Q: Which surface of the target does this antibody Fv cover? The target is an SseB family protein from Carbonactinospora thermoautotrophica, possibly just one domain: MSETGPEGLQNSMEAALARLVDGGDHLEFLQALAGSEVLLPQPEGHGEQTVLPIMQEQDGQQFIPAFTSTERLAEAGLADQEVVAVGGAELGAHWPADPLPLTLNPGSEISVAVPPEAMRALPNLLGS

The starting heavy and light chains are: VH: QVQLQQSGSELVRPGASVKLSCKASGYTFTRYIMHWVKQRPGQGLEWIGTIFPRNGKIYYDEKFKNKATLTVDTSSSTAFMQLSSLTSEDSAVYFCTRTPDGRTLSDRLDYWGQGTLVTVSA VL: QAVVTQESALTTSPGETVTLTCRSSTGTVFEILFANWVQEKPDHFFTGLIGDFGERVPGVPARFSGSLIGHKAALTITGAQTEDESVYFCALRHKNILVFGGGTKLTVL

This is the structural model for those sequences.
């Protein structure tokens, strides 16, 4: 009965986010991210390829956005945005050499920035 | 200009209690986690506990569970630590320091208070 | 629980490169990615140098860098200066606990 919701992966990742914000273990969070899917916004005209979109903070710092649910997309003003679901470990395996952080749920009252080194470690955390 | 301003030195007798304060300024108090750290002569640092101003959640090192009580007053952006049943082992300098809350997966103990000296003397 | 170990003392000279290390008795390689480095200058003046993943705290000179070397966190000072004479602590998060090392006294002669 535990994983019967329509967004079972969202529930697991949202639970990990809630624990992290309340002082949860960073390694436990990264393990959850590695085993979860996240939604990547896709720019118009991207074709069949998945791209790593770039967004900018108010201070000009750049990041790659990802979302744990369509509700979080809506909170960020991206309710109509095309997305693709990608596994955290898969993202990490292909994380660029010229790295930006991944920011989960930007524009939300809960948002987590994941440094490039942590993203690249995700494939090694899968199944641990 | 982030600042953690701690209360002044305390000279107390064994068995007493003392309440130390750490007033934060220059940042949003509820966006950061406050830690308390003990330093005895000889340079060691011991983590005492951590409090989340956003929701009041607290974690203590097991050694300090029955010694320290952490609280916050978000309206004054101030963290407090009460030390009870003081002994000579409690003579130390006590620091507050902050890290971002869990919304940044990058802890950094970037700012520290100036420390409060507590001397327990008969 | 976890014990965090640092060199007790190191000596270097102005212009030299020196590396301080930090090891956890129970930590995995990934716990070391979360090592923080803090400088204590005289009269209990503490400042953060390096956060998780080697991220330098804003305003810290570029000669300070954090890295992972084997199973140890490392703080490297490239081109040490006389004002770098200080005690350096590392801190590791283990579950919900913050664990400090014993500190390394760096002497710059």
């Amino acid at each position: 009965m535990s994983e019967t919701g329509p967004e079972g992966l969202q529930n697991s990742m949202e639970a990990a986010l809630a624990r992290l914000v309340d002082g949860g273990d960073h390694l436990e969070f990264l393990q959850a991210l590695a085993g979860s899917e996240v939604l990547l916004p896709q720019p118009e005209g991207h074709g069949e390829q998945t791209v790593l979109p770039i967004m900018q903070e108010q201070d000009g710092q750049q990041f790659i956005p990802a979302f744990t649910s369509t509700e979080r997309l809506a909170e960020a003003g991206l309710a109509d945005q095309e997305v693709v679901a990608v596994g955290g470990a898969e993202l990490g395996a292909h994380w660029p050499a010229d790295p930006l952080p991944l920011t989960l749920n930007p524009g939300s009252e809960i948002s987590v920035a994941v440094p490039p080194e942590a993203m690249r470690a995700l494939p090694n955390l899968l199944g641990s | 200009q982030v600042q953690l301003q701690q209360s002044g030195s305390e000279l107390v007798r064994p068995g007493a209690s003392v309440k130390l304060s750490c007033k934060a300024s220059g940042y949003t108090f509820t966006r950061y986690i406050m830690h308390w750290v003990k330093q005895r002569p000889g340079q060691g640092l011991e983590w005492i506990g951590t409090i989340f101003p956003r929701n009041g959640k607290i974690y203590y090192d097991e050694k300090f569970k029955n010694k320290a009580t952490l609280t916050v007053d978000t309206s004054s952006s101030t963290a407090f630590m009460q030390l009870s049943s003081l002994t000579s082992e409690d003579s130390a300098v006590y620091f507050c320091t902050r890290t971002p809350d869990g919304r940044t997966l990058s802890d950094r103990l970037d700012y520290w208070g100036q420390g409060t000296l507590v001397t327990v003397s008969a | 629980q976890a014990v965090v170990t640092q060199e007790s003392a190191l000596t270097t000279s102005p212009g030299e490169t020196v590396t301080l290390t930090c090891r956890s008795s129970t930590g995995t390689v990934f716990e070391i990615l979360f090592a923080n480095w803090v400088q204590e200058k005289p009269d209990h003046f503490f400042t953060g140098l390096i956060g998780d993943f080697g991220e330098r705290v804003p305003g810290v000179p570029a000669r300070f860098s954090g890295s992972l070397i084997g199973h140890k966190a490392a703080l490297t000072i490239t081109g040490a200066q006389t004002e770098d004479e200080s005690v350096y602590f590392c801190a590791l998060r283990h579950k919900n606990i913050l664990v400090f090392g014993g500190g390394t006294k760096l002497t710059v002669l």

A: It covers the target's helices and connecting loop from L20 to L30, the strand around A113, and a later helix bearing A118, A121 and L125. Numbering is sequential along each chain, and binder residues are marked heavy or light. All structures and binding effects here are model predictions, so experiments could disagree.

Q: Is binding gained or reduced with heavy L105V and light F30D together?

A: Gained, by a large predicted margin. In CDR-H3, the shorter heavy V105 keeps leucine's packing against target H26, F29 and L30 and its backbone hydrogen bond with A113, but leaves L20 and V114. In CDR-L1, light D30 still touches target L27, giving up phenylalanine's contacts with A121 and L125. Light N96 gains a hydrogen bond to the target's G23 backbone. This candidate cannot apportion the credit, and both substitutions enter the parent sequence, the best design so far.

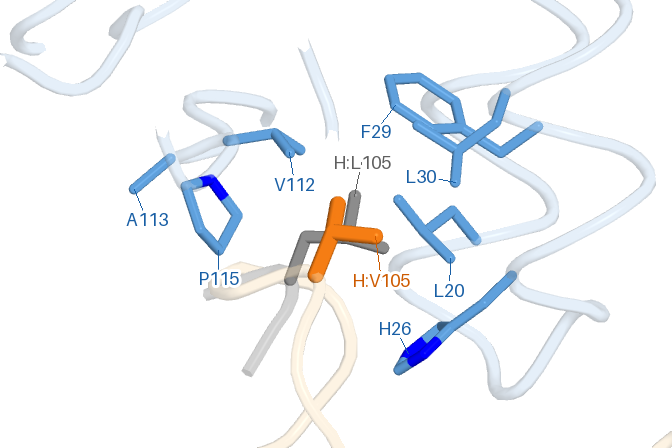
Heavy L105V near target H26, F29, L30 and A113, with the old side chain gray, the new one orange and target residues blue. Only one of the repeated predictions is pictured each time, with dashes for its possible hydrogen bonds; the text goes by what most predictions agree on, which may be fewer bonds.

Q: Does light T28D weaken or strengthen the association with the target?

A: It strengthens it greatly in the prediction, and joins the parent sequence. Neither side chain at this CDR-L1 position makes a lasting target contact. Elsewhere, the heavy S106 backbone gains a hydrogen bond to target H26, and light F53 meets target A121. The effect may be indirect, through loop shape or charge.

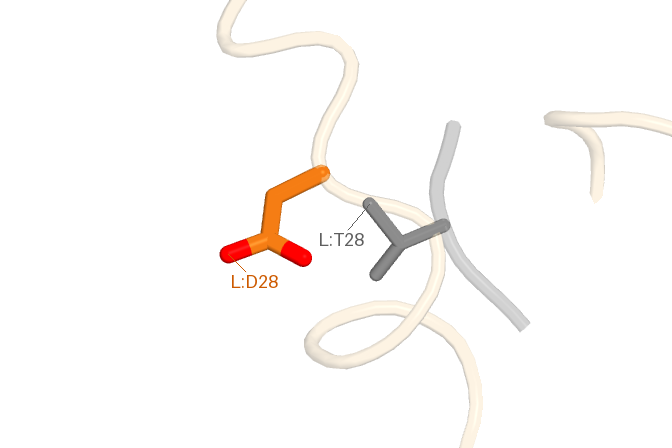
Light T28D, with no target residue near enough to draw.

Q: I'm deciding whether to order heavy S106N. Should it bind better or worse than the parent sequence?

A: Worse; predicted binding drops sharply, so serine stays. The backbone hydrogen bond to target H26 disappears, and asparagine only grazes H26 and P115. Heavy D107 trades its hydrogen bond to H26 for simple packing, and light F34 loses that histidine. Despite some new packing elsewhere, the larger side chain seems to unsettle CDR-H3.

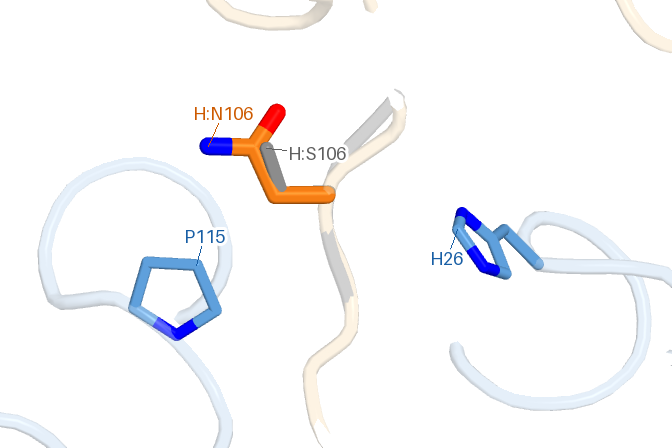
Heavy S106N beside target H26 and P115.

Q: Is binding gained or reduced with light E55R?

A: Reduced, the model predicts, and the parent sequence stands. In CDR-L2, glutamate rests against target E117, while arginine forms a salt bridge with it and also reaches P115. That looks favorable and does not explain the drop, though heavy S106 does lose its bond to target H26.

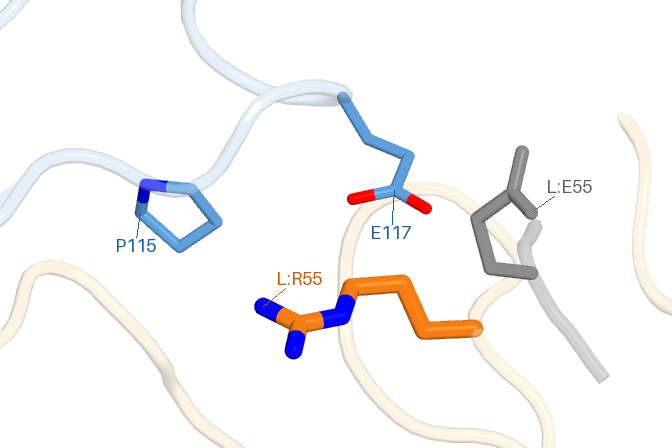
Light E55R beside target P115 and E117.

Q: Does the reversal heavy V105L weaken or strengthen the association?

A: It weakens the computed association greatly, so valine stays. Leucine keeps valine's contacts and adds target L20 and P115, but heavy S106 and D107 both lose their hydrogen bonds to target H26. The hydrophobic patch apparently suits a compact side chain that leaves its neighbors in place. This isolates a benefit of valine in the current parent sequence.

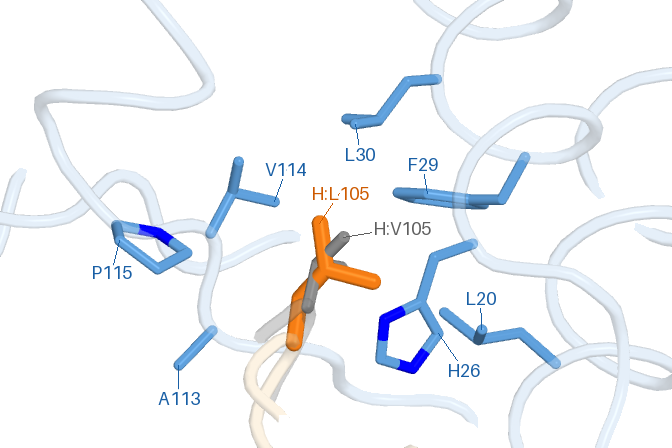
Heavy V105L among target L20, H26, F29, L30, V114 and P115.

Q: Would light L33Q with light R93G be worth ordering? Does it bind better or worse?

A: Much worse by prediction, and neither is kept. In the parent sequence, light L33 in CDR-L1 brushes target L125, and light R93 in CDR-L3 hydrogen-bonds to target H26. The candidate yields no reliable binding arrangement, so its contacts cannot be read, and neither substitution can be blamed alone.

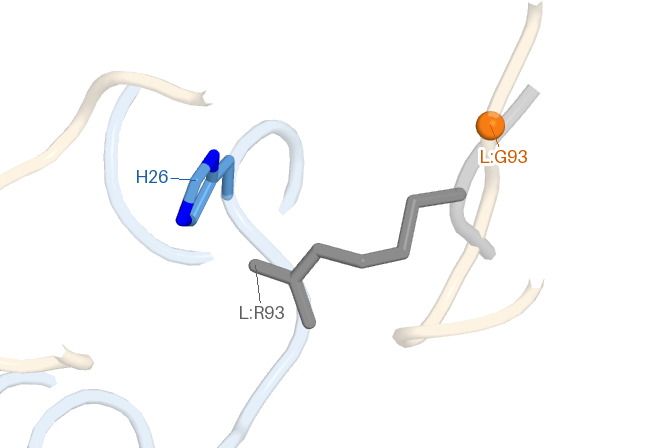
Light R93G, one of the paired substitutions, with target H26.

Q: Is binding gained or reduced with light R93E by itself?

A: Strongly reduced in the model, so arginine remains. Glutamate makes no stable target contact, and the hydrogen bonds to target H26 from light R93, heavy S106 and heavy D107 all vanish. Reversing the charge plausibly disrupts the whole polar cluster around the histidine.

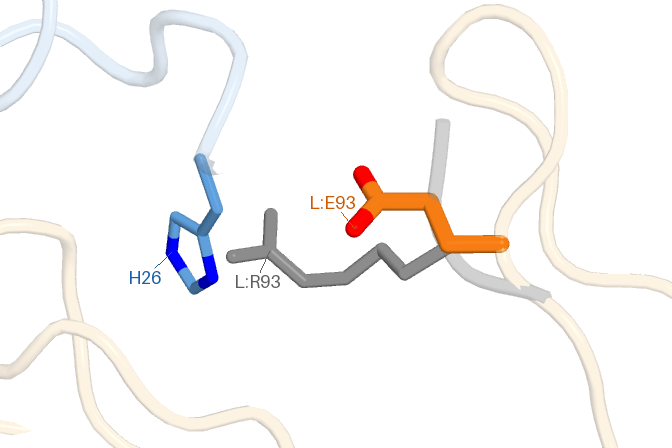
Light R93E with target H26.

Q: Does heavy R54S weaken or strengthen the association?

A: It is predicted to weaken it greatly and is not kept. Arginine reaches from CDR-H2 to hydrogen-bond with the target's V21 backbone, whereas serine, probably too short, has no lasting contact. Heavy S106 and D107 also lose their bonds to target H26, suggesting that the arginine helps position the binder more widely.

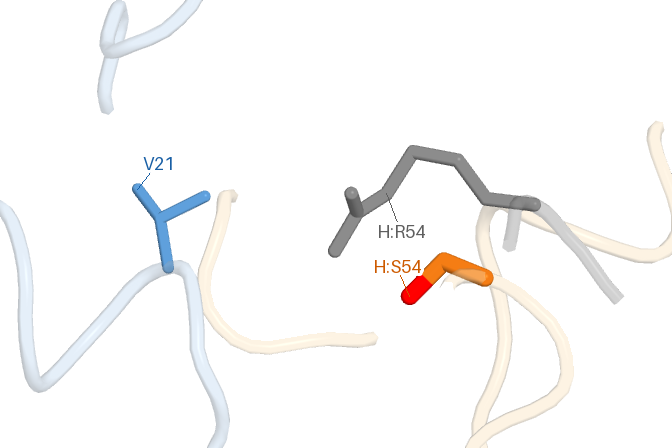
Heavy R54S with target V21.

Q: If I order heavy R103L, should I expect better or worse binding?

A: Far worse, on the prediction, so the parent sequence is unchanged. This CDR-H3 residue keeps its backbone hydrogen bond with target A113, but leucine loses arginine's packing on V21. That seems little for so large a drop; arginine's reach and positive charge may also matter on this acidic target.

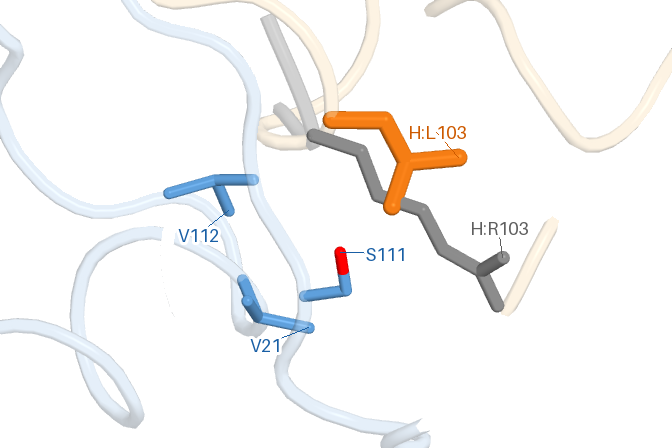
Heavy R103L near target V21, S111 and V112.

Q: Is binding gained or reduced with heavy G102N?

A: Gained in the prediction, and it joins the parent sequence. Glycine in CDR-H3 only skims target L20, V21 and V112. Asparagine packs against L20 and hydrogen-bonds to H26 and the backbones of L20 and G24. Its amide, both donor and acceptor, seems well matched to this helix end and loop. Heavy N55 and Y59 also gain bonds to the target's D22 and G23 backbones, respectively, although heavy S106 loses its bond to H26.

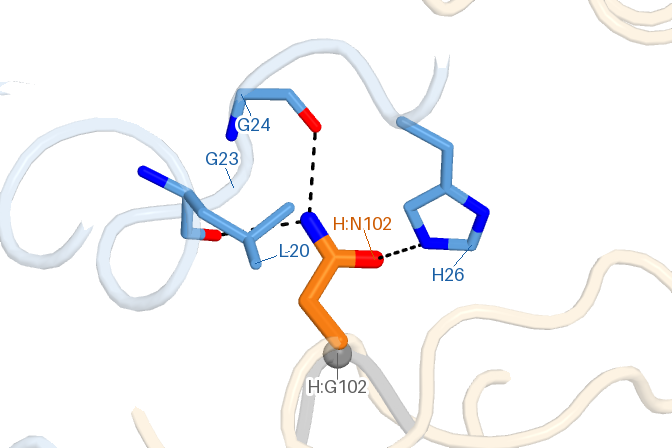
Heavy G102N among target L20, G23, G24 and H26.

Q: Does light L33Y weaken or strengthen the association?

A: Neither, as modelled, so leucine stays. Leucine lightly touches target A121 and L125, while tyrosine packs properly against L125. Light R93 loses its hydrogen bond to target H26, so the changes may offset each other, or both may matter little.

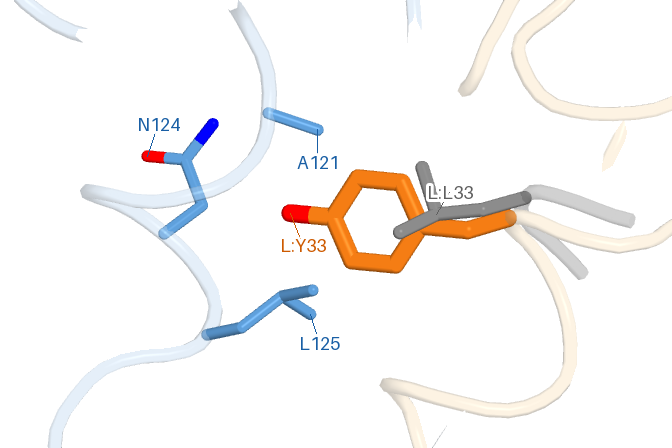
Light L33Y near target A121, N124 and L125.

Q: I'm considering ordering light E55K. Is it better or worse than the parent sequence?

A: Neither; expected binding is about the same, and glutamate stays. Lysine removes the pairing of negative charges with target E117 but makes only glancing contact with it. Taken with the arginine candidate, this suggests that complementing E117's charge offers little.

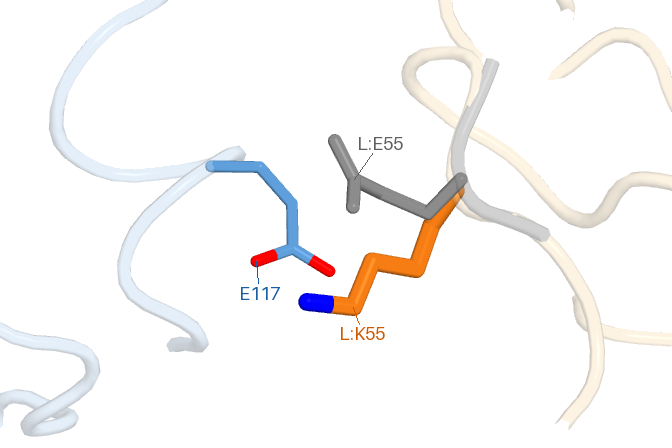
Light E55K beside target E117.

Q: Is binding gained or reduced with heavy N102S?

A: Sharply reduced in the calculation, so asparagine stays. Serine keeps the packing and backbone-directed hydrogen bond to target L20, but loses G24 and now bonds to H26 through its own backbone. Heavy D107 and light R93 lose their bonds to H26 too. A short hydroxyl apparently cannot span what the amide does.

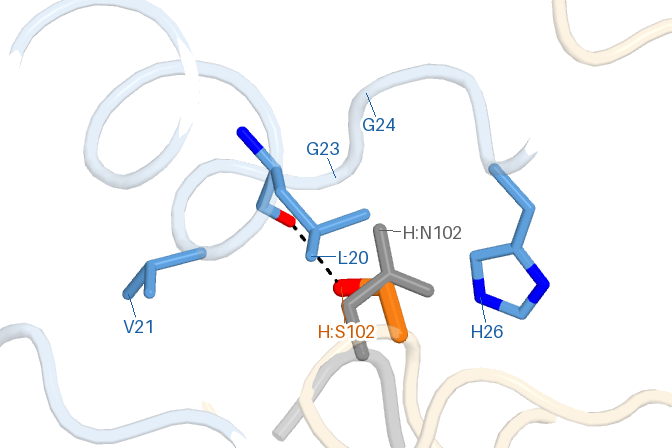
Heavy N102S among target L20, G24 and H26.

Q: Does light D30Y weaken or strengthen the association?

A: It does neither in the prediction, and aspartate stays. Both side chains lie against target L27 and L125, and tyrosine replaces aspartate's hydrogen bond to S128 with packing. The position seems to tolerate quite different chemistry.

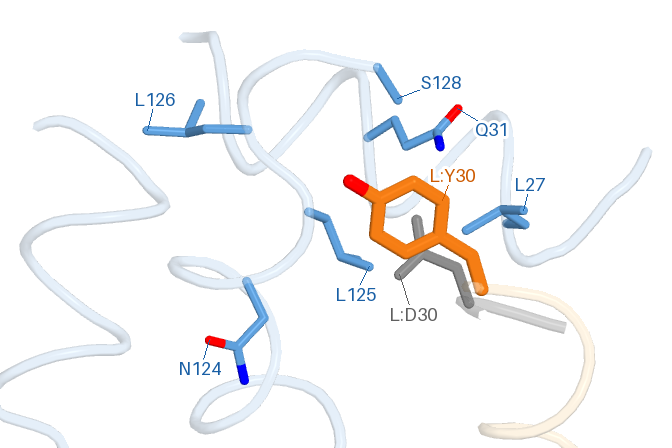
Light D30Y near target L27, L125 and S128.

Q: Which design is best overall?

A: The one carrying heavy G102N and L105V with light T28D and F30D. It has a confidently modelled interface and is predicted to bind far better than the start: VH: QVQLQQSGSELVRPGASVKLSCKASGYTFTRYIMHWVKQRPGQGLEWIGTIFPRNGKIYYDEKFKNKATLTVDTSSSTAFMQLSSLTSEDSAVYFCTRTPDNRTVSDRLDYWGQGTLVTVSA VL: QAVVTQESALTTSPGETVTLTCRSSTGDVDEILFANWVQEKPDHFFTGLIGDFGERVPGVPARFSGSLIGHKAALTITGAQTEDESVYFCALRHKNILVFGGGTKLTVL

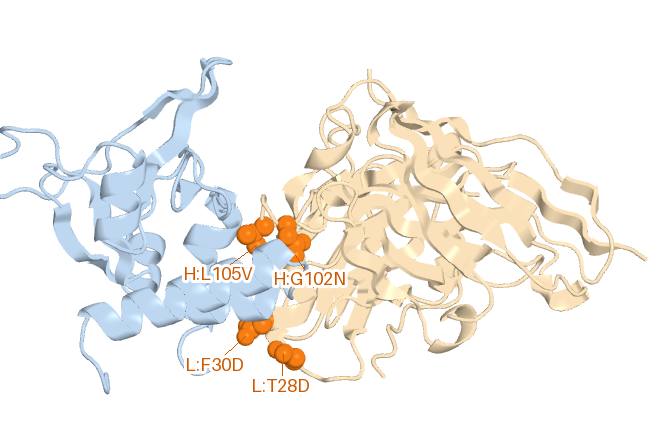
The final complex, with the target pale blue, the binder pale orange and side chains that differ from the start as orange spheres.

Q: What does this target want from a binder?

A: The predictions favor a polar cluster around target H26, with asparagine at heavy 102, aspartate at heavy 107 and arginine at light 93, and a small serine at heavy 106. They favor compact, hydrophobic valine at heavy 105, packed against target F29 and L30, while the heavy 103 and 105 backbones bond to target A113. Long, positive arginines are preferred at heavy 54, by the target's V21 backbone, and at heavy 103. Aspartate is favored at light 28, apparently indirectly. Light F34 and F53 supply aromatic packing on the helices, though no candidate varies them.

The predictions argue against more bulk at heavy 105 or 106, a shorter side chain at heavy 54 or 102, leucine at heavy 103, and charge reversal at light 93. Tyrosine at light 30 or 33 and a positive charge at light 55 bring no computed gain. Added contacts count for little in these models unless the arrangement around target H26 largely survives.